The target is a DMP19 family protein from Flavobacteriales.

Target sequence: MTIELVHELFTAIAEANTNPFRILDGQNILKGNPVAKNIFVSVNGDGLIKNGGFDTYLYEIKSGKITNTHVKQAFEEIGFTSGLEILNKARRSANLNALDMAYYQLDEEFEQLLTDYLQQHWDTPEFIAYCDSISFKRDQ

Starting binder sequence: MFEEEALEFLEEVKEIVKNSKYRDRLLKIADKVVDFMSSEDPTPESIRKAWKEVEKELKEIEDLDDEDVKDFRSAAQFYFIKVRRKIERQ

Predicted complex (target, then binder):
Amino acid sequence: MTIELVHELFTAIAEANTNPFRILDGQNILKGNPVAKNIFVSVNGDGLIKNGGFDTYLYEIKSGKITNTHVKQAFEEIGFTSGLEILNKARRSANLNALDMAYYQLDEEFEQLLTDYLQQHWDTPEFIAYCDSISFKRDQ
Amino acid sequence: MFEEEALEFLEEVKEIVKNSKYRDRLLKIADKVVDFMSSEDPTPESIRKAWKEVEKELKEIEDLDDEDVKDFRSAAQFYFIKVRRKIERQ
């Protein structure tokens, strides 16, 4: 299991469930297969933080379809407790730049936790059925 | 370069803004983003700076609850995530 495969899955989930033909939005991801949800939400939440820091993250979750609660639950499900701890501090801190720097140091841990989480569910019937439903090829 | 990612982003933006009252402003922002991300050697820091410029432009619209503006921000975030992953894998 590689982080590259996780990102291929993230892309496939996004394209199947957002509006590439104006059919689906992000709500179907949040109500769908729990493994797909946790992968999508974790990568999206991490991406918000890495795109513009916690200042951007806190702004985007107020007006986006993915909420802070969704990200906290996804981080908890994949076992990213170190990232969850920093995320909780960011809601109450006046020094977001220091928390940004601390979060950026967790990238290898985050990637390992994502790959381990996907590996744990890779061969479950429900996940296989989900991958088939979005035409994602598990054998690459 | 990230030509495939930029093409996908611009096509998504064109669909998002097709009937939007903010069409011209969002298309202009999208073009600026693609131009910035087409620099020869983007870094994680330069990508964060690019997002801050996008954020600044979007705040000037002052209608952040508009569904097309929200969809634009989501498409831009997706584009940035893909570009950053490719840089970090190099």
């Amino acid at each position: 299991m590689t982080i590259e495969l996780v990102h291929e899955l993230f892309t496939a989930i996004a394209e199947a469930n957002t509006n590439p033909f104006r059919i689906l939005d992000g709500q179907n991801i949040l109500k769908g297969n729990p493994v797909a949800k946790n992968i999508f939400v974790s990568v999206n939440g991490d991406g918000l933080i890495k795109n513009g820091g916690f200042d951007t993250y806190l702004y985007e979750i107020k007006s986006g379809k993915i909420t802070n609660t969704h990200v906290k639950q996804a981080f908890e499900e994949i076992g990213f407790t170190s990232g969850l701890e920093i995320l909780n501090k960011a809601r109450r801190s006046a020094n977001l730049n220091a928390l940004d720097m601390a979060y950026y140091q967790l990238d290898e841990e985050f990637e390992q936790l994502l790959t381990d989480y996907l590996q744990q569910h890779w061969d479950t019937p429900e996940f296989i059925a989900y991958c088939d439903s979005i035409s994602f090829k598990r054998d690459q | 370069m990230f030509e495939e990612e930029a093409l996908e982003f611009l096509e998504e933006v064109k669909e998002i803004v097709k009937n939007s009252k903010y069409r011209d402003r969002l298309l202009k922002i999208a073009d600026k983003v693609v131009d910035f991300m087409s620099s020869e050697d983007p870094t994680p820091e330069s990508i964060r700076k690019a997002w801050k410029e996008v954020e600044k432009e979007l705040k000037e619209i002052e209608d952040l609850d508009d569904e097309d503006v929200k969809d634009f921000r989501s498409a831009a975030q997706f584009y940035f995530i893909k570009v950053r992953r490719k840089i970090e894998r190099q």

All structures and outcomes here come from comparing computed predictions, and none is measured.

## Mutant 1

What happens if the binder takes three swaps: glutamate 15 to tryptophan, glutamine 77 to histidine and arginine 84 to lysine?

Result: It comes out behind in the prediction, so the starting binder remains the best design so far. Originally, Gln77 rests against target Leu48, Arg84 hydrogen-bonds to target Asn51, and Glu15 has no consistent partner. The mutant cannot be placed reliably on the target, so its contacts offer no explanation.

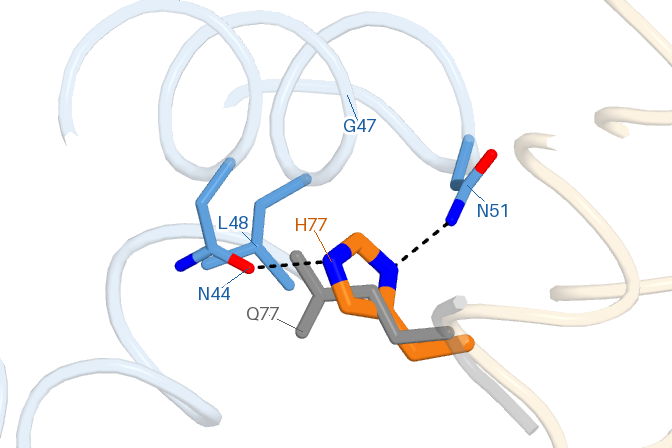
Glutamine 77 to histidine near target Leu48 and Asn51, with the old side chain gray, the new one orange and target residues blue. These views use one predicted model apiece and draw its polar contacts as dashes; the text counts only contacts that most of the models share.

## Mutant 2

How does the binder fare with serine 39 to lysine, glutamine 77 to histidine and glutamate 88 to lysine?

Result: The modelled interaction gets stronger, and all three swaps carry forward. His77 keeps the contact with target Leu48, reaches Glu60 and adds hydrogen bonds to Asn51. Lys88 turns a likely repulsion from target Asp107 and Glu111 into salt bridges, though it sits near target Lys50. Position 39 stays out of the interface. The new bonds plausibly help, but no single swap can claim the gain.

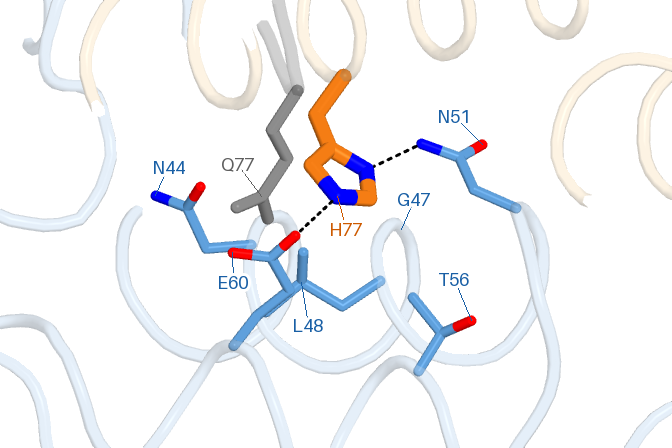
Glutamine 77 to histidine, with target Leu48, Asn51 and Glu60.

## Mutant 3

What follows from changing the binder's glutamate 55 to tyrosine, lysine 70 to proline and aspartate 71 to glutamate?

Result: The modelled interaction weakens, and the swaps are dropped. Tyr55 lies against target Thr56 and Tyr59 but lacks glutamate's hydrogen bond to Thr56. Glu71 touches target Ile23 instead of pairing with Arg22. Pro70 gives up a faint contact with target Ser63 and may strain its helix.

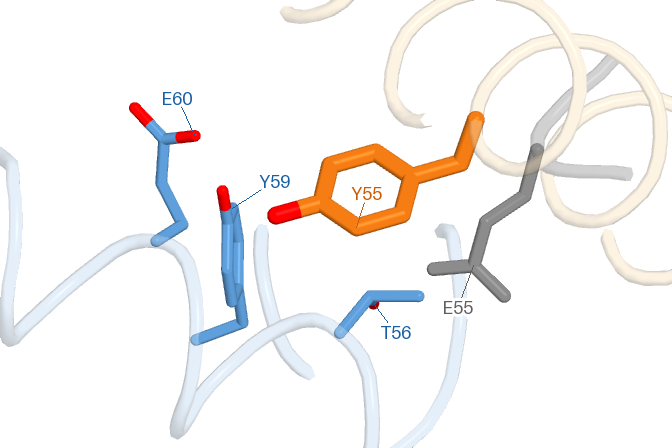
Glutamate 55 to tyrosine, with target Thr56, Tyr59 and Glu60.

## Mutant 4

What about the binder's lysine 52 to histidine, arginine 73 to histidine and lysine 88 to asparagine?

Result: This mutant falls far behind in the prediction, with no dependable binding position. The old side chains all form salt bridges: Lys52 with target Asp55, Arg73 with target Glu60, and Lys88 with target Asp107 and Glu111. Shorter, largely uncharged replacements probably cannot sustain these pairings.

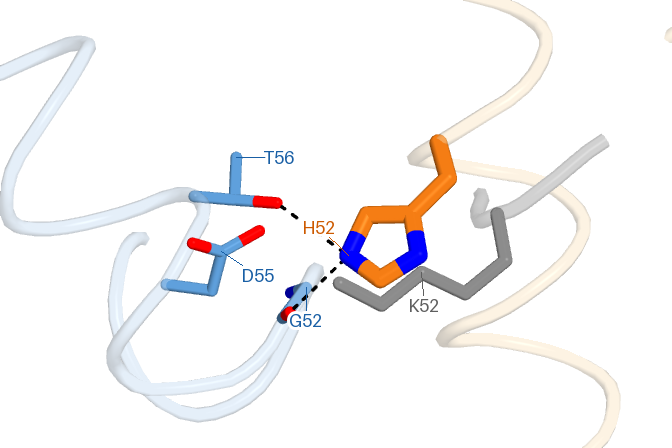
Lysine 52 to histidine, with target Gly52, Asp55 and Thr56.

## Mutant 5

How do arginine 48 to histidine, histidine 77 to threonine and phenylalanine 78 to isoleucine affect the binder?

Result: The prediction is about level, and the best design so far stays. His48 touches target Gly52 in place of Lys50 and Tyr104. Thr77 retains target Leu48 but loses the bonds to Asn51, while Ile78 retains target Phe10 but loses Ile23. New contacts elsewhere, such as binder Lys59 against target Tyr59, may compensate.

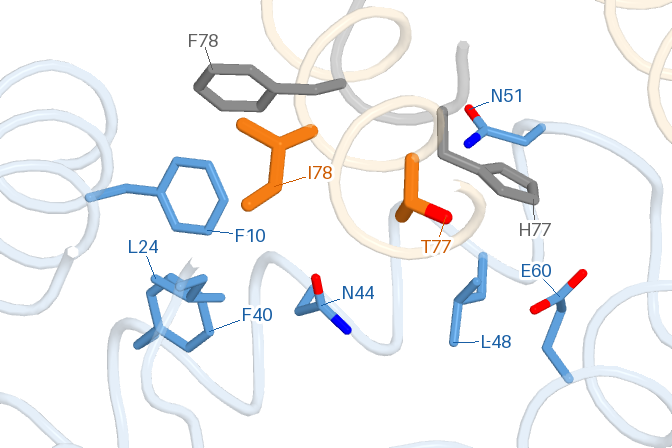
Histidine 77 to threonine and phenylalanine 78 to isoleucine, with target Phe10, Leu48 and Asn51.

## Mutant 6

What if the binder's swaps are arginine 48 to leucine, arginine 84 to lysine and arginine 85 to isoleucine?

Result: The modelled interaction is weaker, so none is kept. Leu48 trades target Lys50 and Tyr104 for Gly52. Lys84 still bonds to target Asn51 but leaves Lys50, and Ile85 touches target Phe10 as well as His7. Losing contact around target Lys50 may matter, though the swaps cannot be separated.

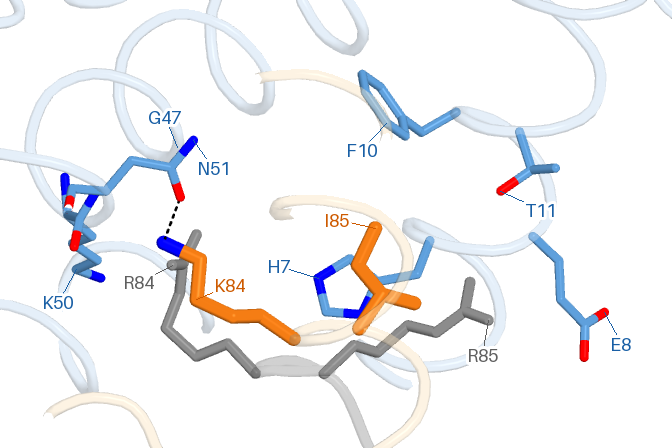
Arginine 84 to lysine and arginine 85 to isoleucine, with target His7, Phe10, Lys50 and Asn51.

## Mutant 7

What does the binder's aspartate 71 to alanine do?

Result: It comes out ahead in the prediction and joins the best design so far. Asp71 touches target Phe21 and forms a salt bridge with Arg22, whereas Ala71 simply rests against Arg22. The contacts do not explain the gain. Alanine may help by favoring the helix, or by costing less to shield from water.

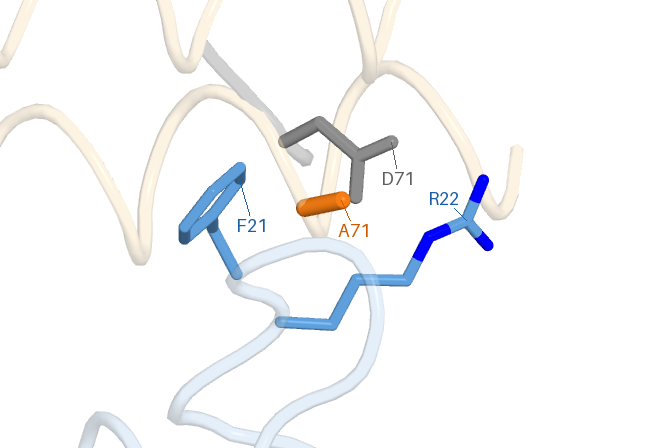
Aspartate 71 to alanine, with target Phe21 and Arg22.

## Mutant 8

How does the binder respond to serine 74 to aspartate?

Result: The modelled interaction gets weaker, and serine stays. Ser74 hydrogen-bonds to the backbone of target Ile23 and Leu24, while Asp74 only grazes Arg22 and Leu24. Binder Arg73 and His77 also lose contacts with target Glu60. A small, neutral hydroxyl seems easier to fit against this target loop than a charged group.

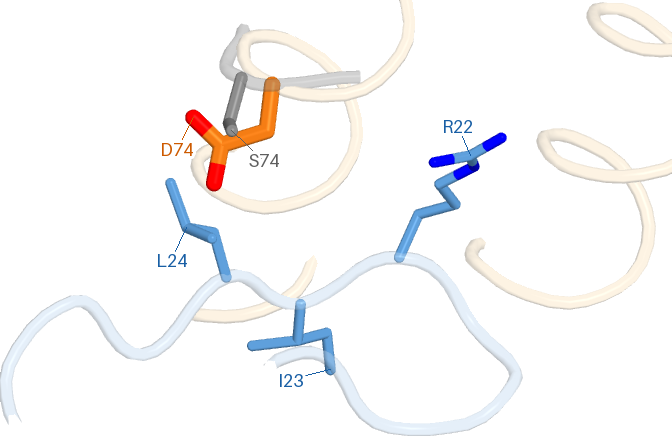
Serine 74 to aspartate, with target Arg22, Ile23 and Leu24.

## Mutant 9

What comes of the binder's leucine 64 to methionine and phenylalanine 80 to methionine?

Result: The pair strengthens the modelled interaction and carries forward. Both keep their partners, target Tyr59 for position 64 and target Asn51 for position 80. Elsewhere, binder Glu12 gains a hydrogen bond to target Asn19, and binder Trp51 draws back from target Asn51 and Thr56. Flexible methionines may let the surfaces settle better, but their separate shares are unknown.

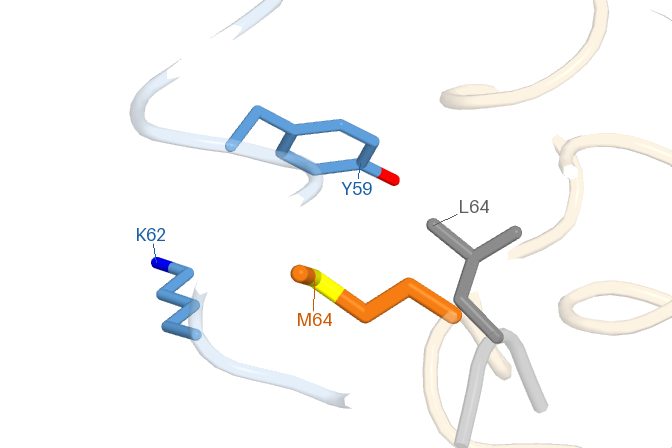
Leucine 64 to methionine, with target Tyr59 and Lys62.

## Mutant 10

What is the effect of the binder's arginine 73 to phenylalanine?

Result: The modelled interaction becomes much weaker, and the swap is dropped. Phe73 still lies against target Tyr59 and Glu60, but cannot form arginine's salt bridge with Glu60. This site appears to need the positive charge as well as the bulk.

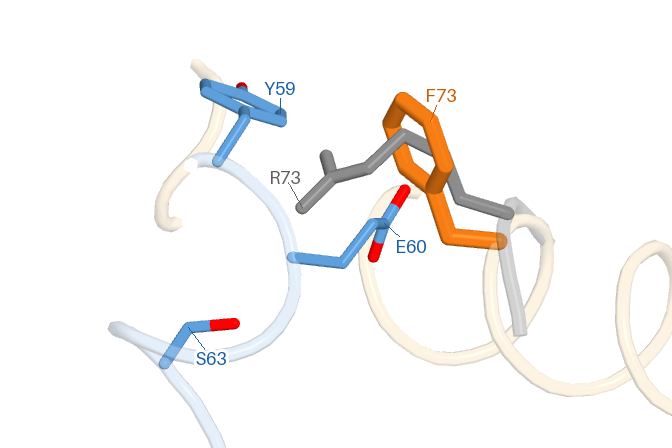
Arginine 73 to phenylalanine, with target Tyr59, Glu60 and Ser63.

## Mutant 11

What if the binder combines arginine 73 to phenylalanine with serine 74 to aspartate?

Result: The prediction puts it far behind the best design so far. Phe73 shifts from target Tyr59 toward Leu24 and Leu48. Asp74 pairs with target Arg22 and keeps serine's bond to the Ile23 backbone, losing the one to Phe21. The new salt bridge apparently cannot replace the one lost at target Glu60.

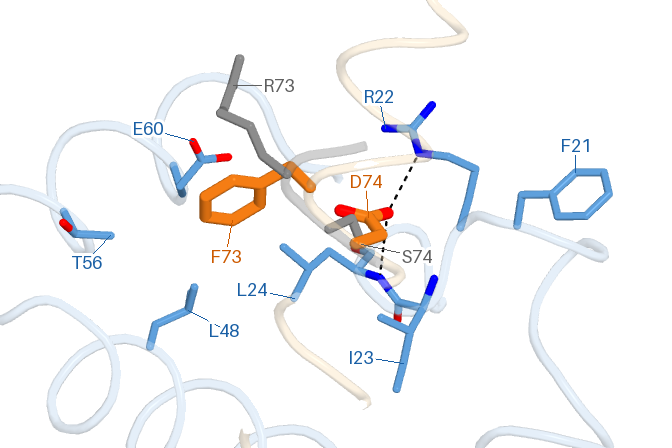
Serine 74 to aspartate and arginine 73 to phenylalanine, with target Arg22, Leu24, Leu48 and Glu60.

## Mutant 12

How does the binder do with lysine 59 to arginine, arginine 73 to phenylalanine and serine 74 to aspartate?

Result: It comes out behind in the prediction and is set aside. Arg59 rests on target Tyr59 just as lysine does. Phe73 again lacks the bridge to target Glu60, and Asp74 again pairs with target Arg22. The deficit is smaller than in mutant 11, so Arg59 may soften it, although its own contact does not show how.

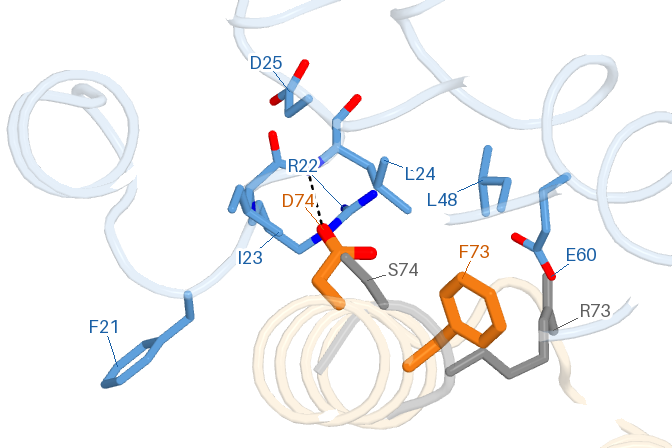
Serine 74 to aspartate and arginine 73 to phenylalanine, with target Arg22, Ile23, Leu24 and Glu60.

## Mutant 13

What happens with the binder's tryptophan 51 to phenylalanine?

Result: The modelled interaction weakens sharply, so tryptophan stays. Trp51 only brushes target Asn51, Gly52 and Thr56, and Phe51 actually sits more snugly against Asn51 and Thr56. However, binder His77 loses target Glu60, and binder Met80 loses target Asn51. The larger ring may hold these neighbors in place.

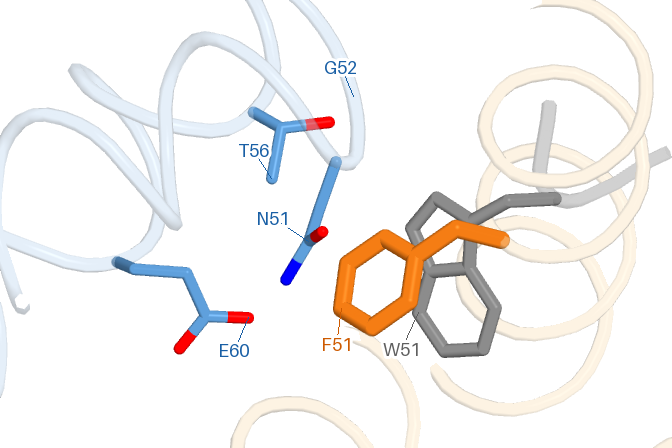
Tryptophan 51 to phenylalanine, with target Asn51, Gly52 and Thr56.

## Mutant 14

Where does arginine 48 to glutamine leave the binder?

Result: It trails the best design so far in the prediction. Gln48 keeps arginine's contact with target Asn51 and hydrogen bond to Tyr104, but loses Lys50, including a bond to its backbone. Arginine's reach probably helps, though mutant 5 stays level without it.

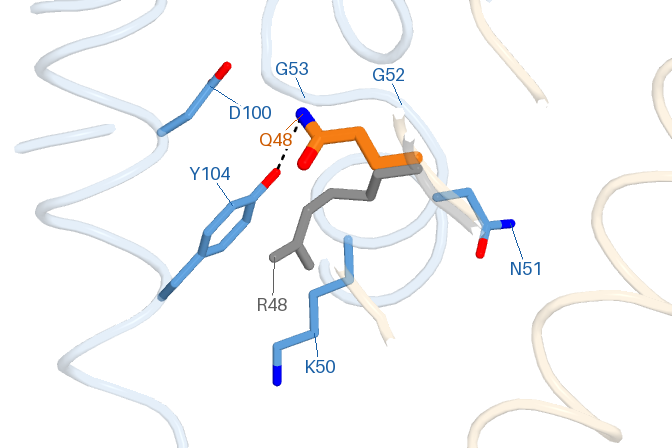
Arginine 48 to glutamine, with target Lys50, Asn51 and Tyr104.

## Mutant 15

What do tryptophan 51 to phenylalanine, arginine 73 to phenylalanine and arginine 85 to phenylalanine do to the binder?

Result: The modelled interaction is far weaker, and all are dropped. Phe51 presses on target Asn51 and Gly52, and Phe73 forfeits the bridge to target Glu60. Phe85 exchanges a bond to the target's His7 backbone for contacts with Phe10 and Val43. The first two swaps are each costly alone, so Phe85's effect is unclear.

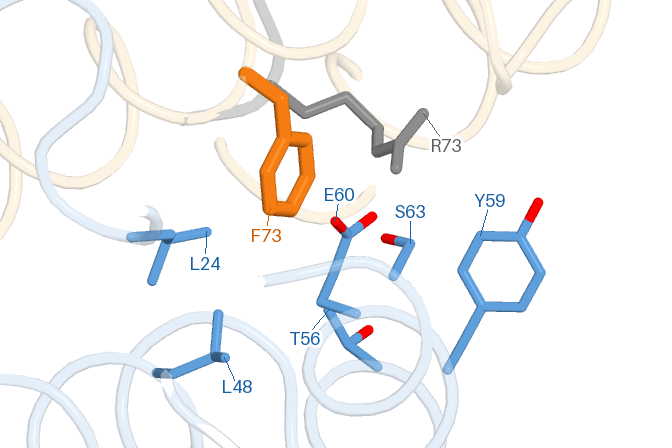
Arginine 73 to phenylalanine, with target Leu24, Tyr59 and Glu60.

## Mutant 16

What about the binder's serine 74 to aspartate with isoleucine 81 to methionine?

Result: The modelled interaction is essentially unchanged, and neither swap is adopted. Asp74 loses the bonds to the target's Phe21 and Ile23 backbone and lies near the like-charged Glu60. Met81 covers target Gly47 as isoleucine does, while binder Arg84 gains a bond to that glycine's backbone. Methionine may offset the aspartate, but it is not tested alone.

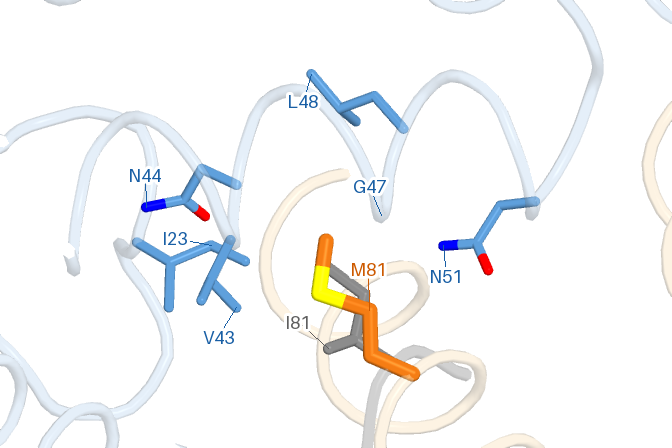
Isoleucine 81 to methionine, with target Val43, Gly47 and Leu48.

## Mutant 17

How does the binder's glutamate 55 to alanine turn out?

Result: It lands far behind in the prediction, and glutamate stays. Glu55 hydrogen-bonds to target Thr56 despite lying near the acidic Asp55 and Glu60. Alanine removes that likely repulsion but also the bond, and binder Lys52 and His77 lose hydrogen bonds too. Glu55 seems to support a polar network worth more than the repulsion costs.

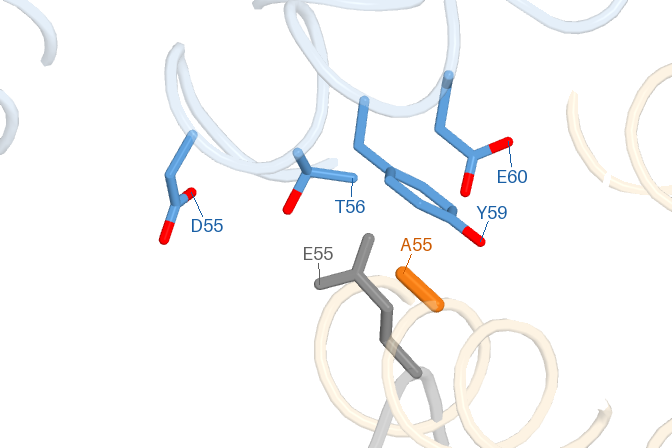
Glutamate 55 to alanine, with target Asp55, Thr56 and Glu60.

## Mutant 18

What if the binder takes arginine 48 to glutamine and arginine 89 to methionine?

Result: The modelled interaction gets weaker, leaving the best design so far in place. Gln48 bonds to target Asp100 and Tyr104 but loses Lys50 and Asn51. Met89 touches target Glu4 without arginine's salt bridge. Since Gln48 alone also falls behind, the cost of Met89 is uncertain.

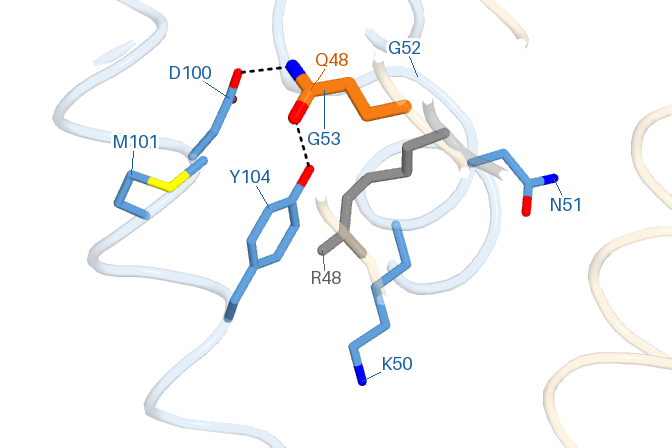
Arginine 48 to glutamine, with target Lys50, Asp100 and Tyr104.

## Mutant 19

How does the binder fare with glutamate 15 to lysine, arginine 73 to phenylalanine and arginine 85 to phenylalanine?

Result: It comes out far behind in the prediction and is not kept. Lys15 gains a contact with target Phe21, while Phe85 touches target His7 without the backbone bond. Phe73 again removes the bridge to target Glu60, which could account for the loss by itself.

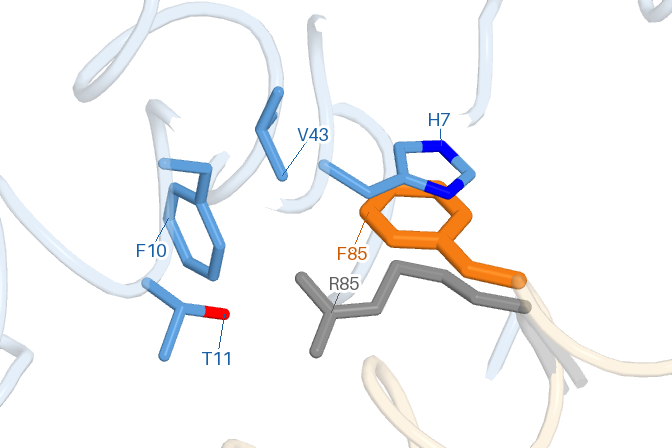
Arginine 85 to phenylalanine, with target His7, Phe10 and Val43.

## What the predictions favor

The overall best is mutant 9, far ahead of the start in the prediction and confidently placed on the target. It carries Lys39, Met64, Ala71, His77, Met80 and Lys88.

Final binder sequence: MFEEEALEFLEEVKEIVKNSKYRDRLLKIADKVVDFMSKEDPTPESIRKAWKEVEKELKEIEDMDDEDVKAFRSAAHFYMIKVRRKIKRQ

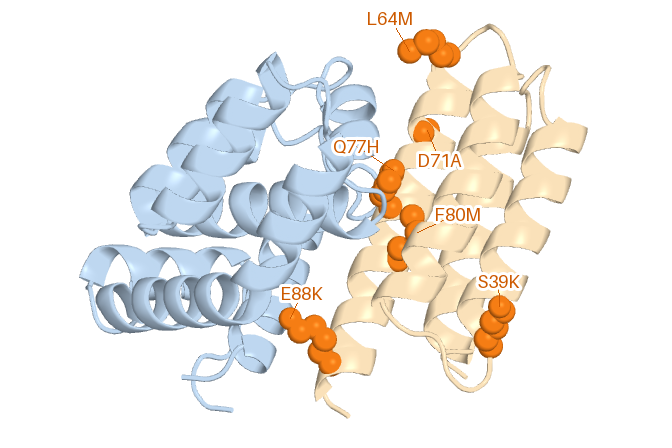
The final complex, with the target pale blue, the binder pale orange and side chains that differ from the start as orange spheres.

The predictions favor positive side chains facing the target's acidic residues. The clearest case is binder Arg73 at target Glu60. Binder Lys52 at target Asp55, Lys88 at target Asp107 and Glu111, and Arg89 at target Glu4 follow the pattern, though none is tested alone.

Around target Lys50, Asn51 and Thr56, the predictions favor long polar side chains, namely binder Arg48 and Glu55, with bulky Trp51 beside them. Binder His77 and Arg84 add hydrogen bonds to target Asn51, although His77 appears replaceable. Against the target loop from Phe21 to Leu24, small neutral residues do best: alanine at binder position 71 and serine at 74. Nonpolar side chains complete the surface, with binder Met64 on target Tyr59, Phe78 on target Phe10, Met80 on target Asn51 and Ile81 on target Gly47.

In the binder, the predictions argue against phenylalanine at 51 or 73, alanine at 55, glutamine at 48 and, less firmly, aspartate at 74. They also caution against judging a swap by one contact, since giving up a salt bridge helps at position 71, while removing a like-charge pairing hurts at position 55.